User: The target is Rv3118, an uncharacterized Mycobacterium tuberculosis protein, and the binder is a nanobody.

Target sequence: MCSGPKQGLTLPASVDLEKETVITGRVVDGDGQAVGGAFVRLLDSSDEFTAEVVASATGDFRFFAAPGSWTLRALSAAGNGDAVVQPSGAGIHEVDVKIT

Starting nanobody: QVQLVESGGGLVQAGGSLRLSCAASGISISDYAMAWYRQDPGKQRALVARISKKGKTYYDDSVKGRFTISRDNAKNTVHLQMNSLKPEDTAVYYCNADSEKLRKFYWGQGTQVTVSS

The two are predicted to dock like this:
């Protein structure tokens, strides 16, 4: 089961990376500049809504999700974008979402 | 033109209830996922509750068990039943229609909810 907690820049000390699957990354524009405040959606393998967070001022986002195939969708006034991430197990899985 | 109009906000004591309504025009909400977002002073809007076209619901953990989103496609309205309100629920609440395939939102103008201790 997935959740989308309010975004911070770092993982809480209580997160157990041996058990938890963490999807993290940044929302960036076409020039590679961070895009703050975008809505970032987690969509499951059927393209169905699972969770949504607001990226930090520096574009950072984080989800806790089961291993599997996920799509991250960034939605902002500056543009939109998708990225696929396929965590195979516990740990940090980093993926940036480029908006255009 | 798409228009979403919220109503039902106001002042309520902690522990009380409010029911927000969102009337849509210019679209049929049967084609959209509908949602409520809220905005605390100085922060970005954040998702509170969402209901898909098929009726599947999502709630932010902070409101789960206290808030209920529902849709009435025949009346073209969406509601948020807010029970057991806390001062932390004080915010402007916005109705949102999500086109999904077009990857854009439509927004209402917002309704103020103020929860006093």
């Amino acid at each position: 089961m997935c959740s989308g907690p309010k975004q911070g820049l770092t993982l809480p000390a209580s997160v157990d990376l041996e058990k938890e699957t963490v999807i993290t990354g940044r929302v960036v524009d076409g020039d590679g500049q961070a895009v703050g405040g975008a809505f970032v959606r987690l969509l499951d393998s059927s393209d169905e809504f699972t969770a949504e967070v607001v990226a930090s001022a520096t574009g950072d986002f984080r989800f806790f999700a089961a291993p599997g195939s996920w799509t991250l969708r960034a939605l902002s006034a500056a543009g939109n974008g998708d990225a696929v991430v396929q965590p195979s197990g516990a740990g940090i899985h980093e993926v940036d979402v480029k908006i255009t | 033109q798409v228009q979403l109009v919220e109503s039902g906000g106001g002042l309520v004591q902690a522990g009380g209830s409010l029911r927000l309504s969102c009337a849509a025009s210019g679209i049929s909400i049967s084609d959209y996922a509908m949602a409520w977002y809220r905005q605390d002073p100085g922060k970005q809007r954040a998702l509170v509750a969402r209901i898909s076209k098929k009726g599947k619901t999502y709630y932010d953990d902070s409101v789960k068990g206290r808030f209920t989103i529902s849709r009435d496609n025949a009346k073209n309205t969406v509601h948020l039943q807010m029970n057991s309100l806390k001062p932390e629920d004080t915010a402007v609440y916005y109705c949102n229609a999500d086109s999904e395939k077009l990857r854009k939102f439509y927004w209402g103008q917002g309704t103020q909810v103020t929860v006093s201790s």

Where do they meet?

Reply: The site is mostly on the target's strands, including F39, R41, T50, A51, E52, R73, L75 and D82, plus the loop residue F49. The nanobody brings framework residues Y37, Q44, L47 and W107, CDR2 residues R50 and Y58, and CDR3 residues D98, R103 and F105. Numbering is sequential along each chain, not by an antibody scheme. All structures and binding effects here are predictions, not measurements.

User: Each candidate is compared with the parent, the best design so far. What does F105->M do in the nanobody's CDR3?

Reply: It is predicted to be advantageous, and this candidate becomes the parent. The phenylalanine lies against the target's F39, R41 and L75, whereas methionine only grazes R41 and L75. A flexible chain may fit more easily than a rigid ring, but the contacts alone do not explain the gain.

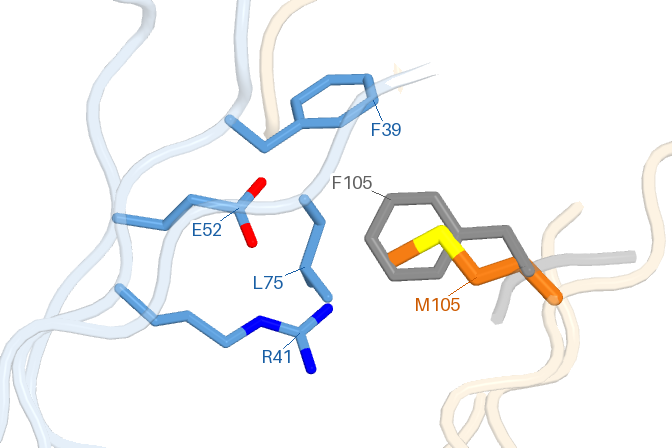
F105->M near the target's F39, R41, E52 and L75, with the old side chain gray, the new one orange and target residues blue. Each close-up shows one of several predicted models, with close polar atoms joined by dashes; some don't hold up in repeat predictions, and the text doesn't count them.

User: What about Y58->R in CDR2?

Reply: This mutation is predicted to be severely damaging. Tyrosine rests on the target's F49, T50 and A51. Arginine loses A51, and the binder's L47 loses contact with target E52. A long, charged chain probably suits this largely nonpolar patch poorly.

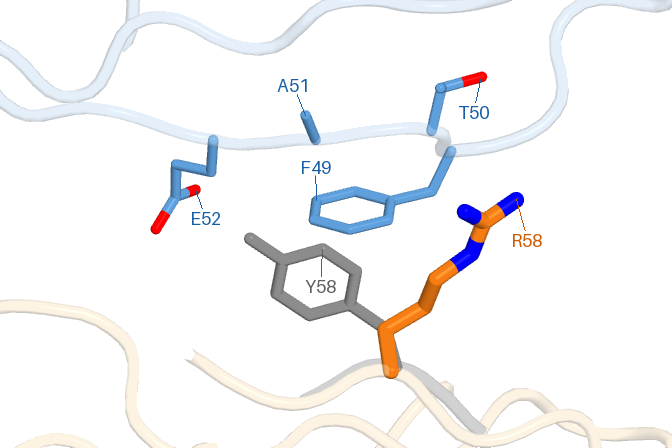
Y58->R beside the target's F49, T50, A51 and E52.

User: And S28->T in CDR1 with T57->I in CDR2?

Reply: The pair is predicted to be tolerated, with no real change, so the parent stays. Neither position touches the target steadily before or after. The binder's Y58 loses its contact with target T50, at no apparent cost.

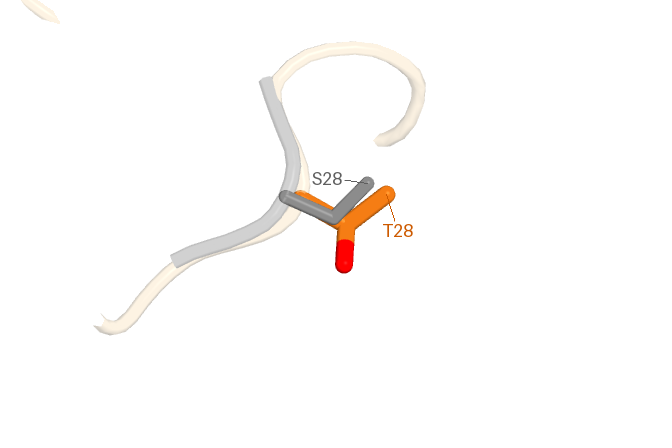
S28->T, with no target residue near enough to draw.

User: How does Y58->L fare?

Reply: Leucine is predicted to be damaging. It keeps the target's F49 and T50 and reaches C2, but gives up A51, and binder L47 again leaves target E52. Being hydrophobic seems insufficient here.

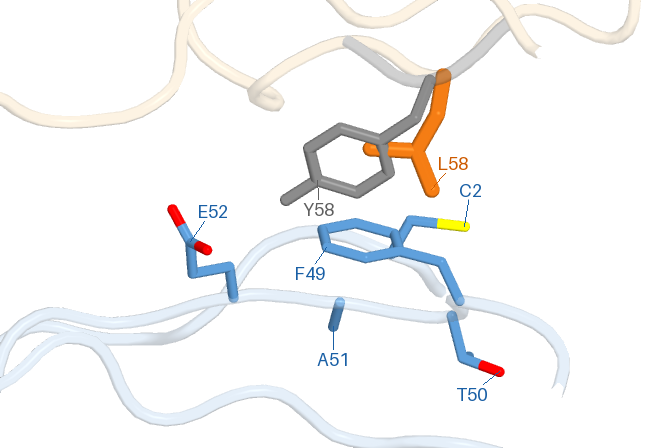
Y58->L with the target's C2, F49, T50, A51 and E52.

User: And Y58->T?

Reply: That too is predicted to be damaging. Of tyrosine's target partners, threonine keeps only F49, and the contact between binder L47 and target E52 also goes. It is probably too short to span the patch.

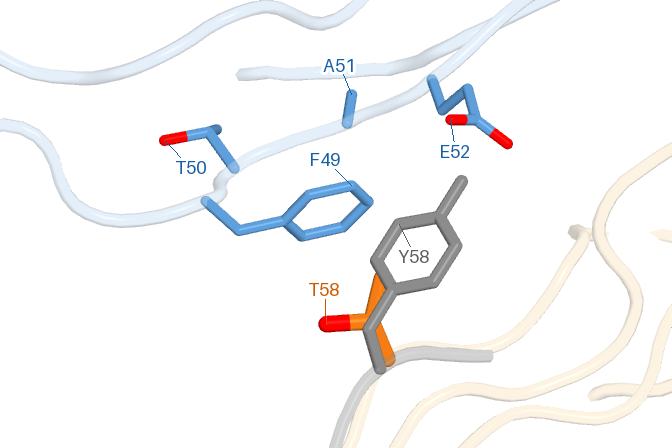
Y58->T near the target's F49, T50, A51 and E52.

User: What if R50->N and Y58->M are combined in CDR2?

Reply: Together they are predicted to be highly damaging. In the parent, binder R50 leans on target F49 near the like-charged R41, and binder Y58 also covers F49. With both replaced, no reliable binding arrangement emerges, and neither mutation can be singled out.

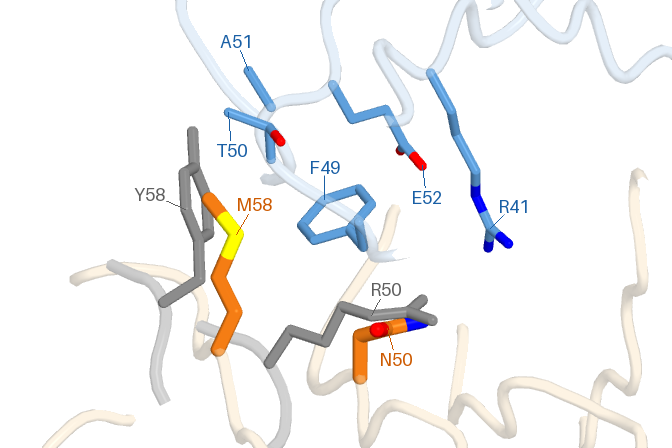
R50->N and Y58->M with the target's R41, F49, T50, A51 and E52.

User: What about S99->D with R103->Q in CDR3?

Reply: These are predicted to be tolerated, leaving the parent in place. Position 99 has no lasting target contact either way. Binder R103 forms a salt bridge with target D82 while lying against the like-charged R73; glutamine merely brushes L75 and N80. Meanwhile, binder L102 settles onto the target's R41, R73 and L75, which may offset the lost bridge.

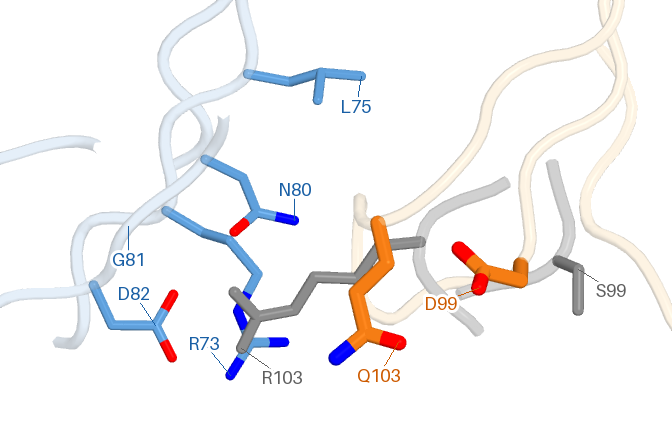
R103->Q and S99->D with the target's R73, L75, N80, G81 and D82.

User: And R50->Y with D98->T?

Reply: This candidate is predicted to be severely damaging. It replaces both the arginine on target F49 and the CDR3 aspartate that forms a salt bridge with target R41. The model cannot place it with confidence, and either loss could be responsible.

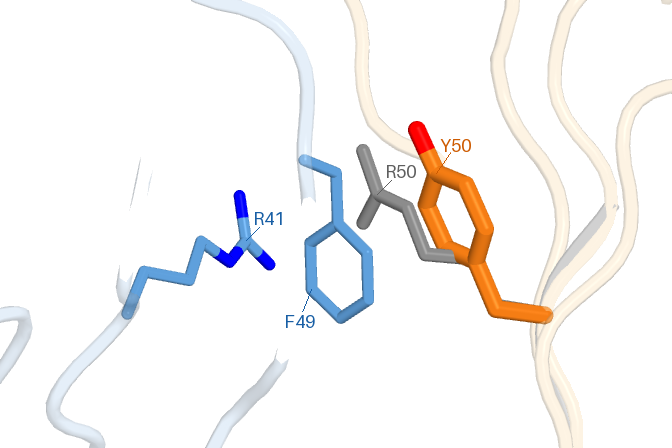
R50->Y, overlaid on the parent's pose, beside the target's R41 and F49.

User: How about R50->Y with D98->Q?

Reply: Again the pair is predicted to be very damaging, with no dependable pose. Glutamine can form hydrogen bonds but lacks aspartate's charge for target R41. Since binder R50 changes too, the cause remains ambiguous.

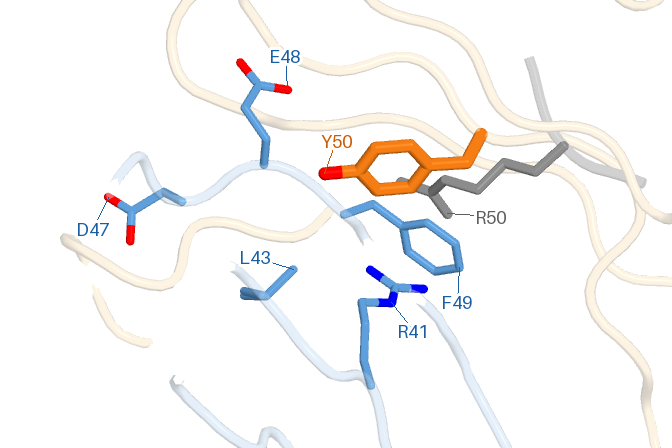
R50->Y with the target's R41, L43, D47, E48 and F49.

User: What happens with K101->E and M105->F in CDR3?

Reply: The combination is predicted to be damaging. Position 101 stays clear of the target, and the restored phenylalanine only skims R41, where methionine skims R41 and L75. Binder E100 gains salt bridges to the target's R41 and R73, while binder R103 loses R73 and D82. The outcome fits the earlier preference for methionine, though K101->E may contribute.

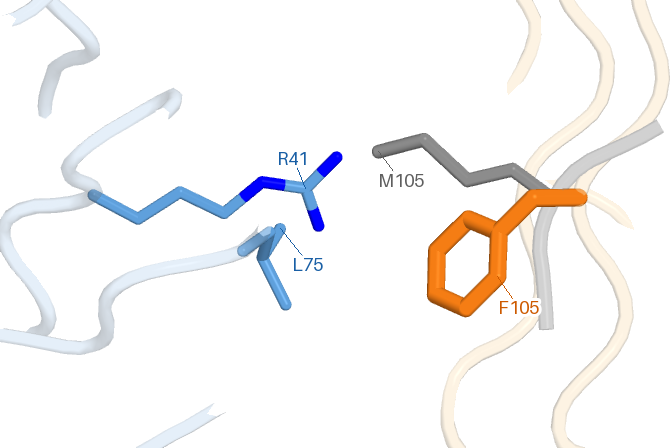
M105->F near the target's R41 and L75.

User: And Y58->T with D98->Y?

Reply: They are predicted to be heavily damaging. The ring on target F49 and the charge paired with target R41 both go, and the binder's placement becomes uncertain. Y58->T alone costs less, suggesting that D98->Y adds to the harm.

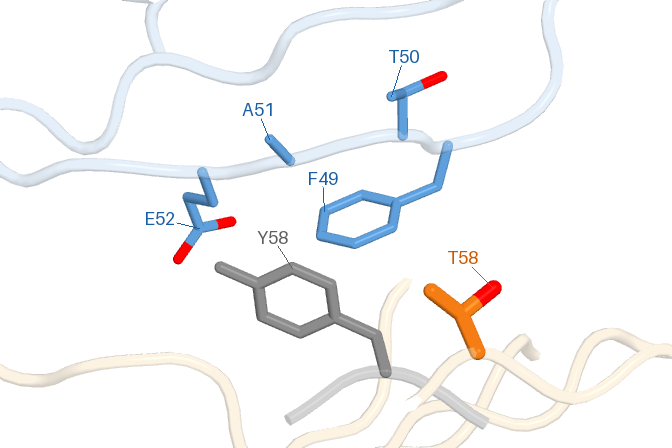
Y58->T alongside the target's F49, T50, A51 and E52.

User: What about S28->T and A33->P, both in CDR1?

Reply: This pair is predicted to be advantageous and joins M105 in the new parent. Neither position contacts the target steadily, before or after, but binder M105 now rests on target F39. Proline restricts the backbone and may help position neighboring loops, although neither mutation is tested alone.

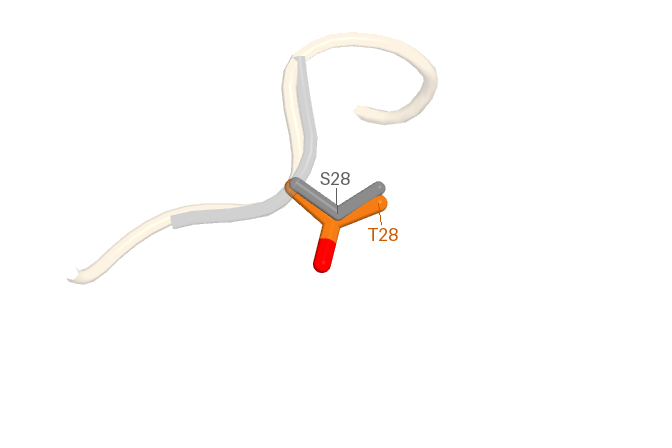
S28->T, with no target residue within drawing distance.

User: What does D98->L do by itself?

Reply: It is predicted to be severely damaging. Leucine cannot replace the salt bridge to target R41, and no convincing complex results. This isolates position 98 and fits the idea that its negative charge matters, as every replacement tried is uncharged.

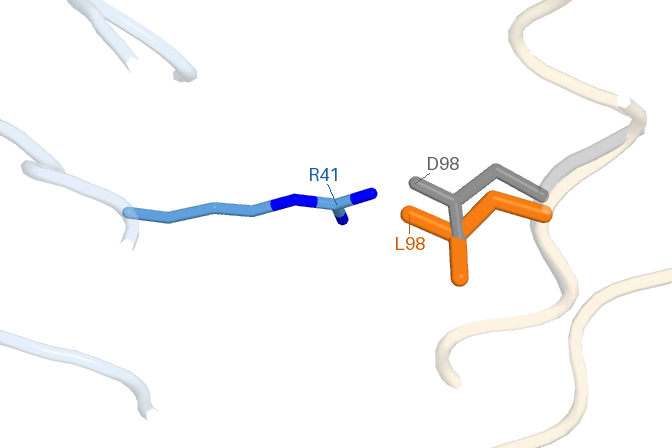
D98->L, overlaid on the parent's pose, near the target's R41.

User: And Y58->F?

Reply: Phenylalanine is predicted to be tolerated, about level with the parent, which keeps tyrosine. In this parent, Y58 touches the target's F49 and A51; phenylalanine holds both and adds T50. The hydroxyl appears dispensable as long as the ring remains.

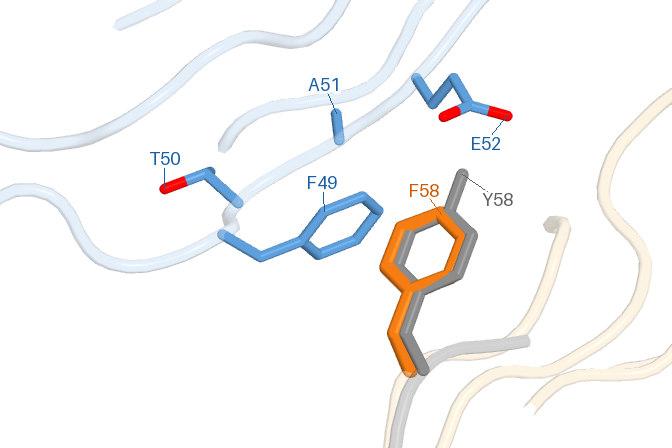
Y58->F beside the target's F49, T50, A51 and E52.

User: How does R50->K compare?

Reply: The swap is predicted to be highly damaging. Like arginine, lysine lies on target F49 and close to R41, so the contacts do not explain the drop. Arginine's flat guanidinium group may suit the aromatic ring better; positive charge alone seems not to be enough.

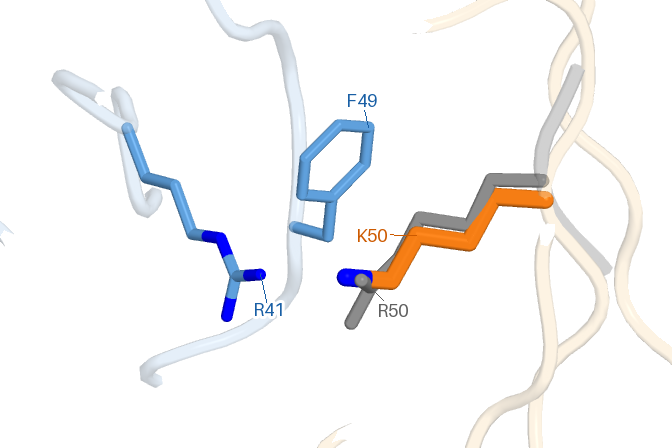
R50->K with the target's R41 and F49.

User: What about P33->D in CDR1?

Reply: Aspartate is predicted to be damaging. Neither residue has a steady target contact, yet binder M105 comes off target F39 and binder R103 stops packing against target R73. Binder E100 gains salt bridges to the target's R41 and R73 without making up the loss. Position 33 seems to influence CDR3 indirectly.

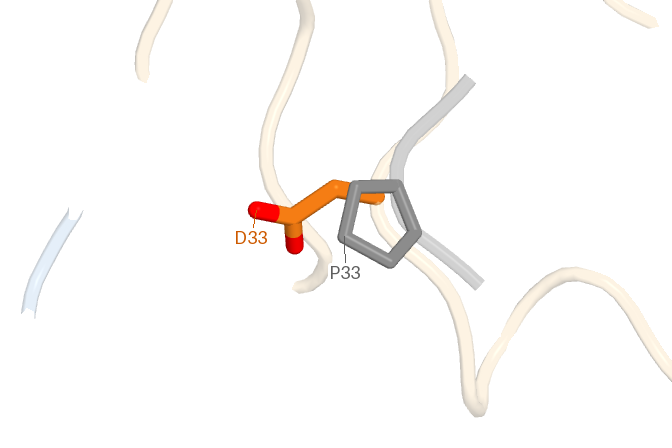
P33->D, with no target residue close enough to show.

User: And Y58->Q?

Reply: This one is predicted to be damaging. Glutamine keeps the target's F49 and forms a hydrogen bond to the backbone of T50, but loses A51. That bond apparently cannot substitute for an aromatic ring.

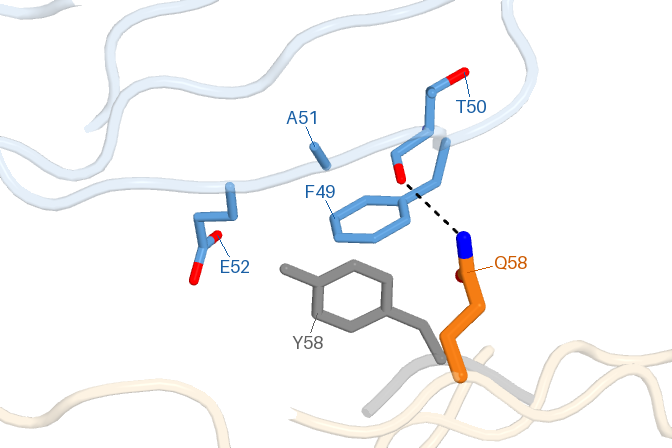
Y58->Q near the target's F49, T50, A51 and E52.

User: What about R50->G with Y58->F?

Reply: The two are predicted to be severely damaging. Glycine removes a side chain from target F49, and no trustworthy pose remains. Because Y58->F alone is tolerated in this parent, R50->G is the likely cause.

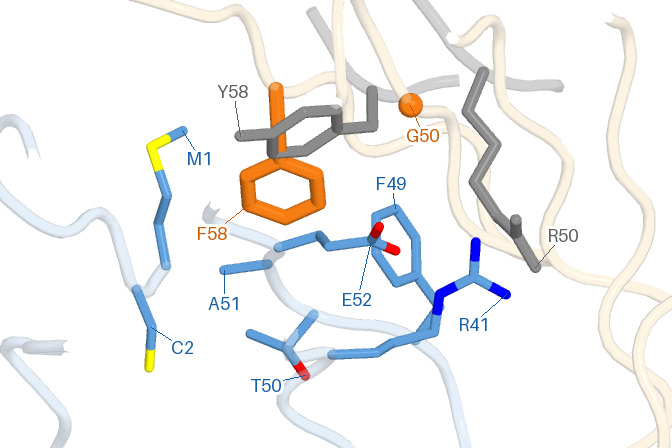
R50->G and Y58->F with the target's M1, C2, R41, F49, T50, A51 and E52.

User: Which design is best overall?

Reply: The one carrying S28->T, A33->P and F105->M. It is predicted to be far better than the start, with moderate confidence in the modelled interface.

Final nanobody: QVQLVESGGGLVQAGGSLRLSCAASGITISDYPMAWYRQDPGKQRALVARISKKGKTYYDDSVKGRFTISRDNAKNTVHLQMNSLKPEDTAVYYCNADSEKLRKMYWGQGTQVTVSS

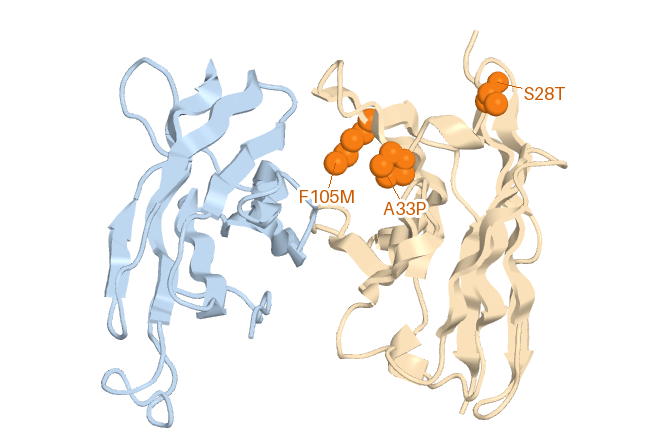
The whole final complex, with the target pale blue, the binder pale orange and side chains that differ from the start as orange spheres.

User: What does this target want from a binder?

Reply: The predictions favor aspartate at binder position 98 to pair with target R41, arginine at 50 against target F49, and an aromatic ring at 58, tyrosine or phenylalanine, over the target's F49 and A51. They prefer methionine to phenylalanine at 105, near target F39, and proline to aspartate at 33, away from the contact surface.

In the framework, Y37, Q44 and W107 also cover target F39, Y37 hydrogen-bonds to target E52, Q44 to the backbone of target G37, and L47 rests on target F49. These positions are never varied, so their needs are untested. Binder R103's bridge to target D82 looks replaceable, at least alongside S99->D.

The predictions argue against removing the charge at 98, replacing the arginine at 50 even with lysine, or losing the ring at 58. Extra salt bridges are no guarantee either: both candidates that gain them through binder E100 are predicted to fare worse than their parents.